# Fitting an antibody to a DUF1858 domain

How does an antibody grip a surface where hydrophobic side chains, exposed backbone and charges lie close together? Burying the first is usually favorable, but the other two give up water at a cost unless they find new partners. A site made of helices and short loops on a DUF1858 domain-containing protein from Bacillota poses this problem. All structures and outcomes here come from computer prediction, and none is measured in an assay.

Target sequence: MEKVLNIHESIFDMVSRHPEVVGIMVELGFKDIAKPGMLQTAGRIMTLSKGMKLKKMNMETVRLTFQQHGFHVIE

Starting antibody Fv: VH: EVQLLESGGGLVQPGGSLRLSCAASGFTFSDNSMSWVRQAPGKGLELVSDIFSKDNGNATYYSDSVKDRFTISRDDSKNTLYLQMNSLRAEDTAVYYCTVDLDDDDEYWGQGTLVTVSS VL: DIQLTQSPSSLSASVGDRVTITCRASQSLRYGGINFLHWYQQKPGKAPKLLIYRASILQSGVPSRFSGSGSGTDFTLTISSLQPEDFATYYCQHAYVDGSTFGGGTKVEIK

Co-folded model of the target and the binder:
């Protein structure tokens, strides 16, 4: 089945369903998400949408990178 | 030019308290997560605590060995990281390092400060 | 809890030797195509220094004689031609969302 990511759900919830999301986010440049404690704390309120705005990241880059890992990204 | 300078270590009795400081320079302090890592004499390394950047709400993490006894904090106006250590035990004896991991994958460590917990 | 076992615990070598150190994890450290395994060098009385991150990427300023390889559970640090400044203790580290763990270390000594 196709793996789906909503950019507005919490990072914690994404990772709970798809643990590989942590590594993909690190590949994109969100390296702090893999640090001990980040997911369980800030990750419960942080979303991919917010992280992209903070890092001024291009949505197309994010979509393509997740697509390479078998994810369909919805907004 | 990144510098991390720990201070506040010393000899303390079991049950006592100490506050460690780490003065930071050479980077934008508030944008970066910071950590305390310790090394007992003749032993390996152990993560003590993390504190995350301002953009991540300065959220904190503690290893199980120090949870409820140690408190990590930061003062972004003074570029200083702190570790408040309460209810100290003999097994807390270690060199304590502060560390920072910058966005460009550079990682820096201070020289460390020795904490000795002994009667 | 993830355990890291380093081998050997110590070794003696001469300048110019090829040195190989291994780190074995009790479960896979690979998530989303990235291996969350790092290598540190520590000299006596000094803070650890990151050498290699994510199994194979050299930290800025680290000489090219250092390399890392492996994936999943089995990882290797290689020094292709040992230099006098490389006599130190080497640690592998896994750090991920639930915590951090370091290997027991490998001491590389002058023969």
């Amino acid at each position: 089945m196709e793996k789906v990511l909503n950019i507005h759900e919490s990072i914690f919830d994404m990772v709970s369903r798809h643990p590989e999301v942590v590594g993909i986010m690190v590949e994109l440049g969100f390296k702090d998400i893999a640090k001990p404690g980040m997911l369980q704390t800030a990750g419960r309120i942080m979303t991919l949408s917010k992280g992209m705005k903070l890092k001024k990241m291009n949505m197309e880059t994010v979509r393509l990178t997740f697509q390479q890992h078998g994810f369909h990204v919805i907004e | 030019e990144v510098q991390l300078l720990e201070s506040g270590g010393g000899l303390v009795q079991p049950g006592g308290s100490l506050r460690l400081s780490c003065a930071a320079s050479g980077f934008t302090f508030s944008d970066n997560s910071m950590s305390w890592v310790r090394q007992a004499p003749g032993k390996g390394l152990e993560l003590v605590s993390d504190i995350f950047s301002k953009d991540n709400g300065n959220a904190t993490y503690y290893s199980d060995s120090v949870k409820d006894r140690f408190t990590i904090s930061r003062d972004d106006s003074k570029n200083t990281l702190y570790l408040q250590m309460n209810s100290l035990r003999a097994e807390d004896t270690a060199v304590y390092y502060c560390t920072v991991d910058l966005d460009d994958d550079d990682e820096y460590w201070g020289q460390g400060t020795l904490v000795t917990v002994s009667s | 809890d993830i355990q890291l076992t380093q081998s050997p615990s110590s070794l003696s070598a001469s300048v110019g030797d090829r040195v190989t150190i291994t780190c074995r994890a009790s479960q896979s450290l690979r998530y989303g195509g990235i291996n969350f395994l790092h290598w540190y060098q520590q000299k006596p009385g000094k803070a650890p220094k990151l050498l290699i991150y994510r199994a194979s990427i050299l930290q800025s300023g680290v000489p090219s004689r250092f390399s890392g390889s492996g994936s999943g559970t089995d990882f290797t640090l290689t020094i292709s031609s040992l230099q006098p400044e490389d006599f130190a203790t080497y640690y592998c580290q896994h750090a991920y969302v639930d915590g951090s763990t370091f290997g027991g270390g490998t001491k590389v000594e002058i023969k």

Numbering is sequential along each chain, without an antibody numbering scheme. Binder residues are marked heavy-chain or light-chain, and unmarked residues are the target's. Each variant is made from the best design so far, the incumbent, and compared with it.

## The target's Lys35–Gly37 loop and its neighbors

The first variant combines light-chain Y96N and V97Y in CDR-L3. The old tyrosine rests on Val22 and Ala34. The old valine touches both of these and Leu39, with backbone hydrogen bonds to Ala34, Gly37 and Gln40. The likely effect is that binding gets stronger, and both edits are carried forward.

Light-chain Asn96 takes over the backbone bond to Ala34. Light-chain Tyr97 keeps the other two bonds and reaches Val15 as well as Val22 and Leu39. Its ring probably covers this hydrophobic patch more fully, although the edits must share the credit.

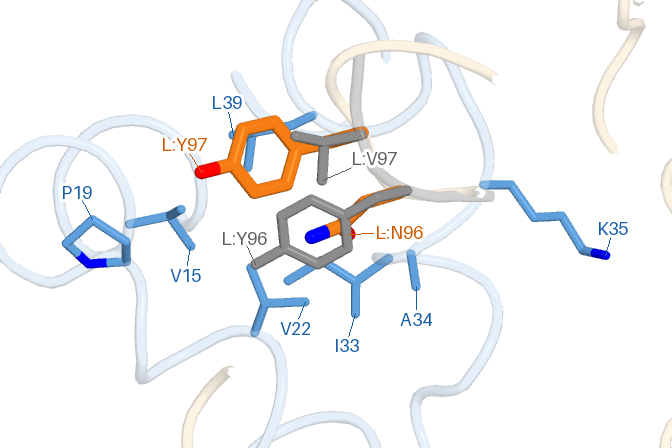
Light-chain V97Y and Y96N near Val15, Val22, Ala34 and Leu39, with old side chains gray, new ones orange and target residues blue. Only one of the repeated predictions is pictured each time, with dashes for its possible hydrogen bonds; the discussion ignores those that don't recur across predictions.

Heavy-chain F52D replaces a CDR-H2 ring lying against Lys35, Gly37 and Met38, while heavy-chain D103S alters a CDR-H3 residue that grazes Lys31. These edits are expected to lower affinity sharply. No reliable bound arrangement emerges, so the new contacts are unknown. A short, charged aspartate is plausibly a poor substitute for a flat nonpolar face.

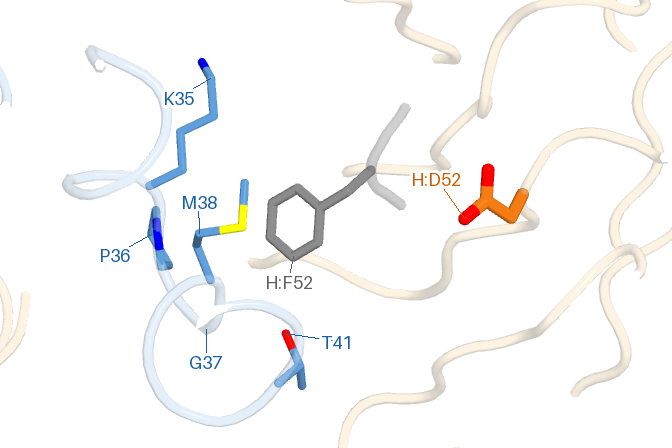
Heavy-chain F52D laid onto the incumbent's pose, beside Lys35, Gly37 and Met38.

Next come heavy-chain L102Q, at a CDR-H3 residue with a backbone hydrogen bond to Lys31, and light-chain Y31T, at a CDR-L1 ring resting on Pro19. This variant is predicted to be a weaker binder than the incumbent. The backbone bond survives, and heavy-chain Asp103 gains a salt bridge to Lys55, but light-chain Thr31 only skims Pro19 and its neighbors. Aromatic rings pack well against proline, so losing that pairing may explain the decline.

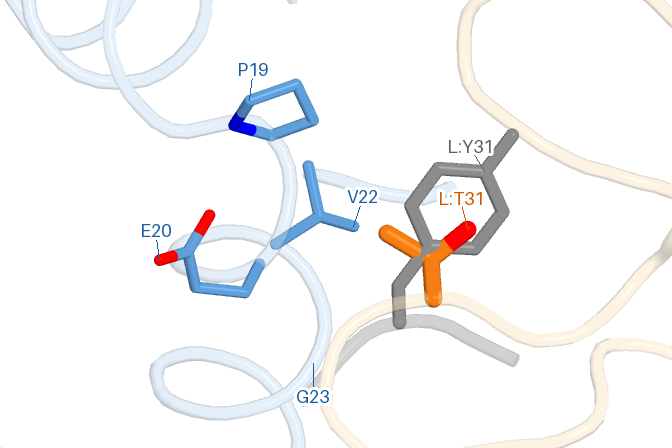
Light-chain Y31T near Pro19, Glu20, Val22 and Gly23.

Light-chain N96Y restores the original tyrosine where asparagine bonds to the backbone of Ala34, and light-chain S100F enlarges a residue at the edge of Pro36. When both are introduced, the modelled complex is much weaker. The tyrosine meets Val22 and Ala34 and the phenylalanine meets Pro36, but light-chain Tyr31 loses Pro19 and light-chain Phe36 loses Val22. Added bulk in CDR-L3 may push CDR-L1 out of place.

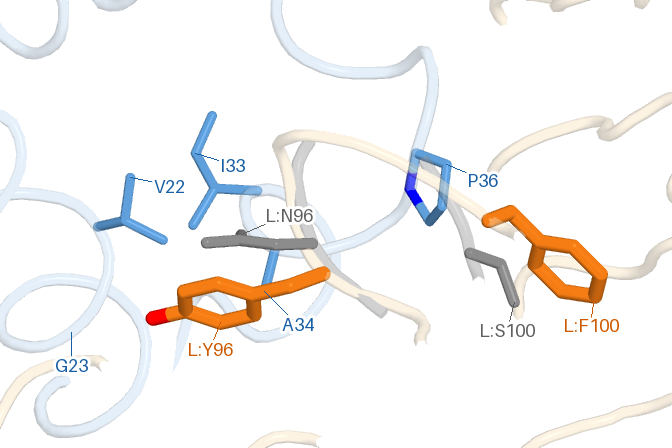
Light-chain N96Y and S100F near Val22, Ala34 and Pro36.

Light-chain R54K changes a CDR-L2 residue in faint contact with Val26 and Lys31, and light-chain Y97L replaces the ring on Val15, Val22 and Leu39. One would expect this variant to bind far more weakly than the incumbent. Its placement on the target is uncertain. If the leucine is responsible, hydrophobic character alone is insufficient at this patch.

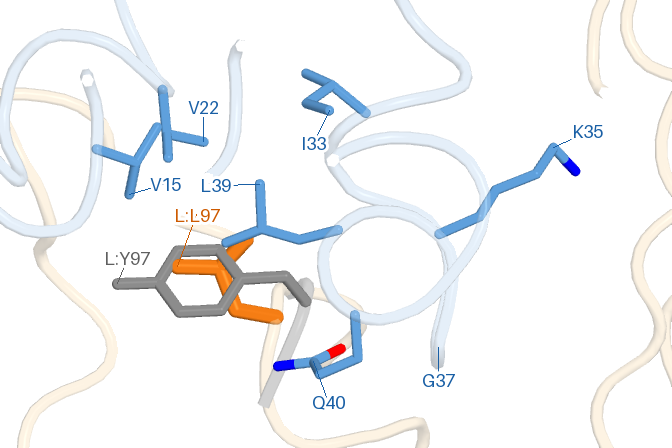
Light-chain Y97L near Val15, Val22, Leu39 and Gln40.

## The target's Gly23 helix and the loop beside it

Heavy-chain D101S removes a CDR-H3 carboxylate paired with Lys35, and light-chain I34V shortens a CDR-L1 residue lying on Gly23. The computed verdict is neutral, so the incumbent stays. The valine touches Gly23 and Glu27, the serine only brushes Lys31 and Lys35, and heavy-chain Leu102 loses its bond to Lys31. The salt bridge may be worth little, as is common where water competes for charges, or the valine may offset its loss.

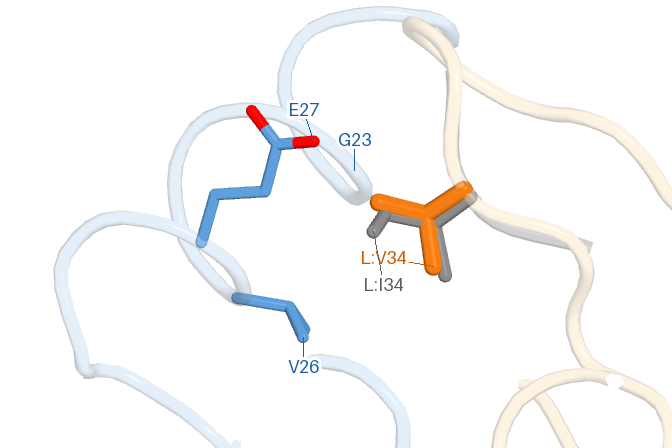
Light-chain I34V beside Gly23, Val26 and Glu27.

Heavy-chain F52W enlarges the ring against Lys35, Gly37 and Met38, while light-chain G99N adds a side chain where CDR-L3 just reaches Pro36. The likely effect is much weaker binding, and the complex cannot be modelled with confidence. Tryptophan may be too large for this spot, or CDR-L3 may need glycine's compactness and flexibility.

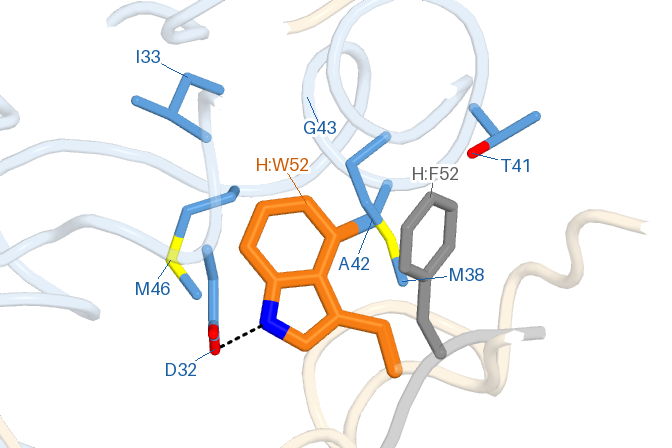
Heavy-chain F52W near Ile33, Met38, Thr41 and Ala42.

Light-chain G32S and F36Y both lie in CDR-L1. The glycine sits loosely by Glu20, Gly23, Ile24 and His69, and the phenylalanine covers Val22, Gly23, Val26 and Ala34. The pair is expected to lower affinity greatly. There is no dependable structure to inspect, but each edit adds a hydroxyl, which could be costly if buried without a partner.

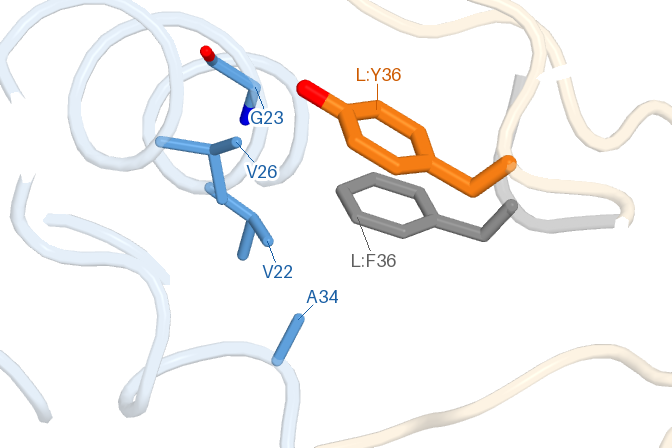
Light-chain F36Y superimposed on the incumbent's pose, with Val22, Gly23, Val26 and Ala34.

Heavy-chain S33G removes a CDR-H1 side chain touching Lys35, and light-chain Y97K replaces the tyrosine on Val15, Val22 and Leu39. Relative to the incumbent, this is predicted to be a far weaker binder. Its contacts are unresolved, though placing a charge on a hydrophobic patch is a plausible penalty.

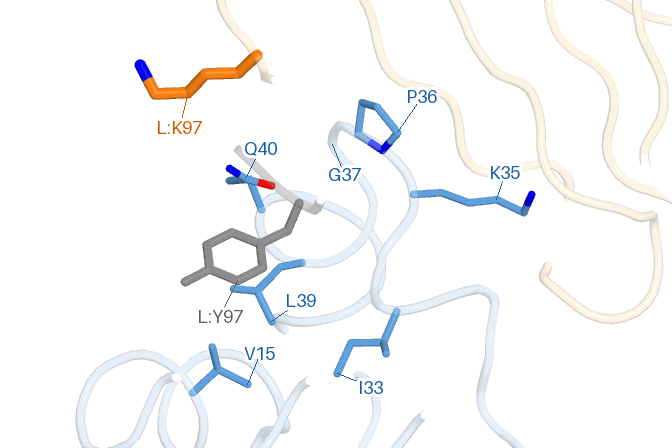
Light-chain Y97K laid onto the incumbent's pose, near Val15, Gly37, Leu39 and Gln40.

Heavy-chain D50S changes a CDR-H2 aspartate that grazes Pro36. It comes with light-chain G32A, at the glycine loosely facing Glu20, Gly23, Ile24 and His69. With these edits the modelled complex is tighter, and the variant becomes the incumbent.

Light-chain Ala32 settles against Glu20, Gly23 and Ile24, and light-chain Tyr31 also reaches Glu20. Heavy-chain Ser50 makes no lasting contact, and heavy-chain Asp101 loses its bridge to Lys35. The new methyl probably fills a small gap against the helix, though removing a charge near Pro36 could also help.

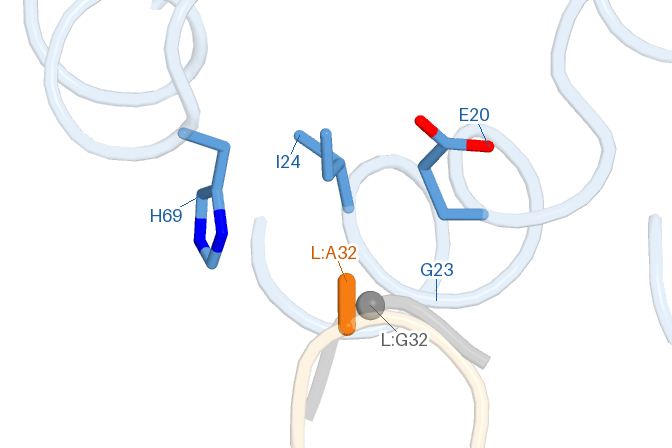
Light-chain G32A beside Glu20, Gly23, Ile24 and His69.

## The target's Val15, Val22 and Leu39 patch

Heavy-chain F52N replaces the ring now resting on Gly37 and Met38, and light-chain Y97F takes the hydroxyl off the tyrosine on Val15, Val22 and Leu39. One would expect this variant to bind much more weakly. No trustworthy pose is found. Losing the heavy-chain ring might suffice, so the value of the tyrosine hydroxyl remains open.

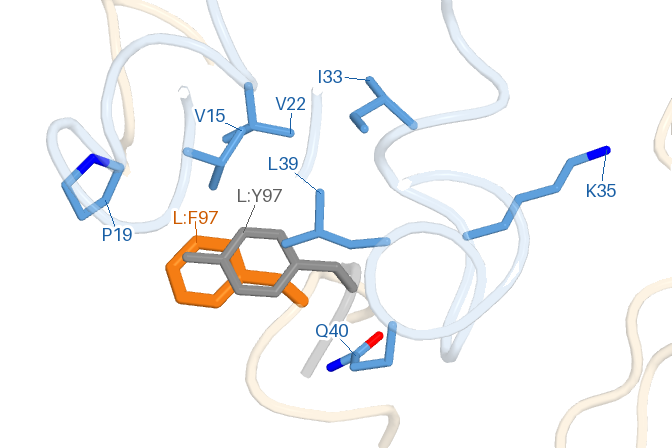
Light-chain Y97F superimposed on the incumbent's pose, near Val15, Pro19, Val22 and Leu39.

Light-chain Y97R replaces that same tyrosine on the patch, while light-chain G99L replaces the glycine bordering Pro36. The predicted verdict is a large loss, with no clear binding geometry. Arginine's charge may suit the patch poorly, and leucine may crowd or strain the loop.

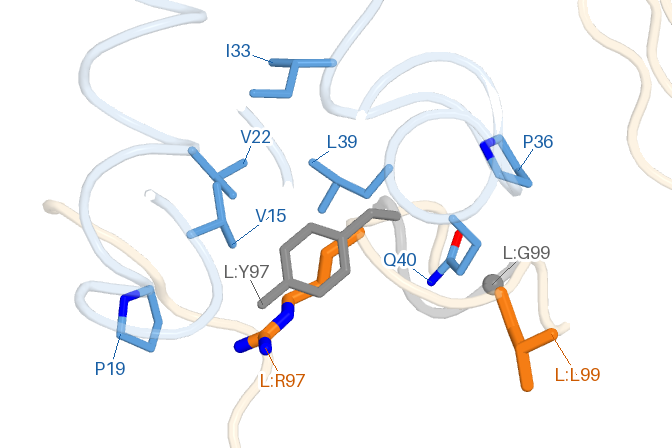
Light-chain Y97R and G99L near Val15, Val22, Pro36 and Leu39.

Light-chain Y97R is then paired with light-chain I34L, which shifts the branch point of the side chain on Gly23. This combination is also expected to lower affinity steeply, and again its contacts cannot be assigned. Two losses with different partners cast suspicion on the arginine without isolating it.

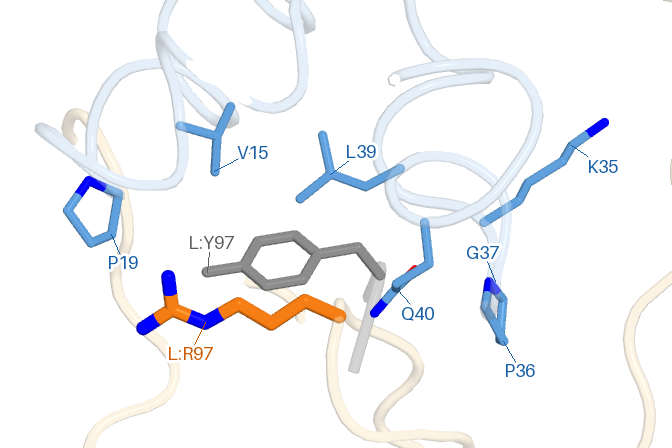
Light-chain Y97R laid onto the incumbent's pose, near Val15, Pro19, Leu39 and Gln40.

## The target's Pro36 and the flanking helices

Heavy-chain G57F puts a ring at a CDR-H2 position with no consistent target contact, and light-chain A95E lengthens a CDR-L3 residue against Pro36. The variant is predicted to be a stronger binder than the incumbent, and both edits are kept.

Heavy-chain Phe57 reaches Ala42, Ile45 and Met46, while light-chain Glu95 stays on Pro36. Heavy-chain Asp55 now touches Leu54, and heavy-chain Asp101 regains its bridge to Lys35. Covering more hydrophobic surface is an attractive explanation, but the glutamate may contribute too.

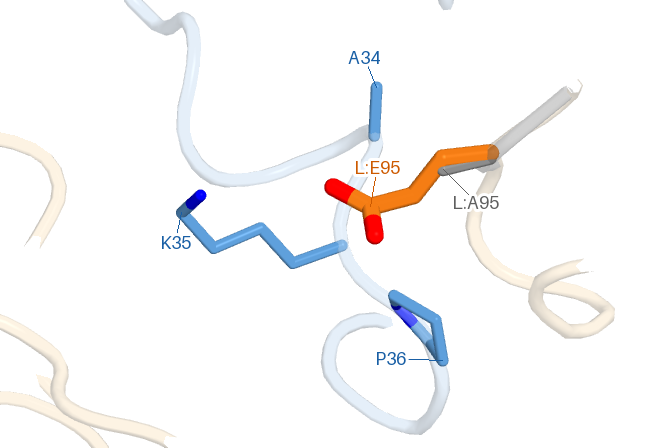
Light-chain A95E beside Ala34, Lys35 and Pro36.

Light-chain E95N swaps that glutamate on Pro36 for a shorter, neutral residue, and light-chain Y97V returns the tyrosine on the hydrophobic patch to valine. When they are introduced, the computed complex is much weaker. The asparagine still touches Pro36. The valine contacts Val22, Ala34 and Leu39 and bonds to the backbone of Ala34, but Val15 and the bonds to Gly37 and Gln40 are lost. Packing also loosens in CDR-L1 and CDR-L2, suggesting that the light chain seats less well.

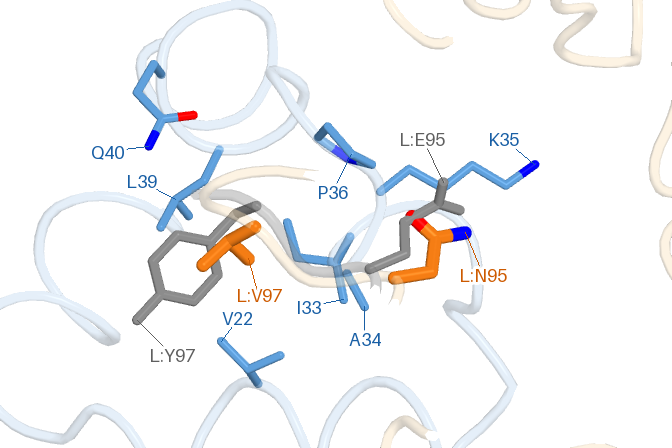
Light-chain Y97V and E95N near Val22, Ala34, Pro36 and Leu39.

Light-chain A32N enlarges the alanine against Glu20, Gly23 and Ile24, and light-chain G99P stiffens the backbone at the glycine grazing Pro36. One would expect this variant to bind far more weakly. The asparagine keeps Gly23 and Ile24 and hydrogen-bonds to His69, while the proline makes no stable contact. Light-chain positions 31 and 32 both lose Glu20, and heavy-chain Tyr61 loses Pro36. A few contacts form elsewhere, but distorted loops may outweigh them.

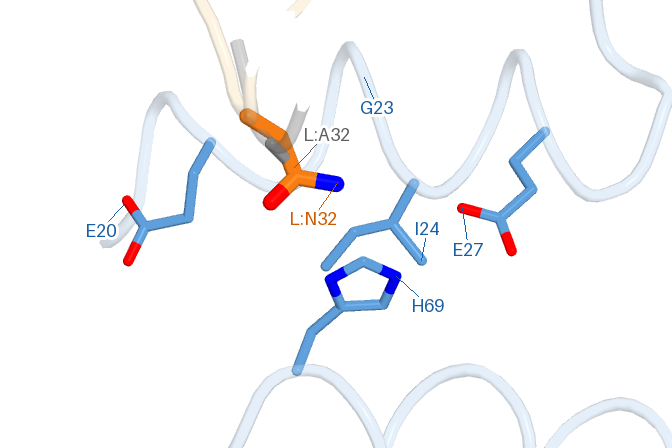
Light-chain A32N near Glu20, Gly23, Ile24 and His69.

## The whole interface

The best design carries heavy-chain D50S and G57F with light-chain G32A, A95E, Y96N and V97Y. It is predicted to bind far more strongly than the start, and its interface is modelled with confidence.

Final design: VH: EVQLLESGGGLVQPGGSLRLSCAASGFTFSDNSMSWVRQAPGKGLELVSSIFSKDNFNATYYSDSVKDRFTISRDDSKNTLYLQMNSLRAEDTAVYYCTVDLDDDDEYWGQGTLVTVSS VL: DIQLTQSPSSLSASVGDRVTITCRASQSLRYAGINFLHWYQQKPGKAPKLLIYRASILQSGVPSRFSGSGSGTDFTLTISSLQPEDFATYYCQHENYDGSTFGGGTKVEIK

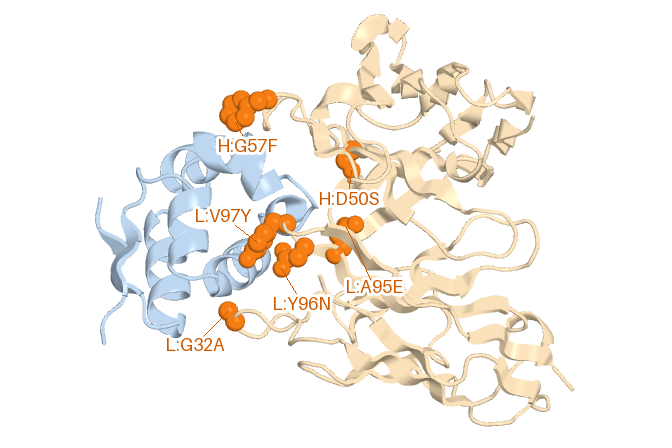
The final complex, with the target pale blue, the binder pale orange and side chains that differ from the start as orange spheres.

The predictions favor aromatic side chains over the target's nonpolar patches. On the light-chain side, that means Tyr97 on Val15, Val22 and Leu39, Phe36 around Val26, and Tyr31 on Pro19. On the heavy-chain side, it means Phe52 against Gly37 and Met38, and Phe57 on Ala42, Ile45 and Met46.

Between these rings, they favor compact residues: light-chain Ala32 against the helix, light-chain Asn96 with its backbone bonded to Ala34, and light-chain Gly99 beside Pro36. Light-chain Glu95 and heavy-chain Ser50 belong to the preferred combination, while the salt bridge from heavy-chain Asp101 to Lys35 appears more dispensable.

Because edits come in pairs, each preference is an inference. With that caution, the predictions argue against charged or smaller side chains at light-chain position 97, replacing heavy-chain Phe52, polar groups at light-chain positions 32 and 36, and extra bulk at light-chain positions 96, 99 and 100.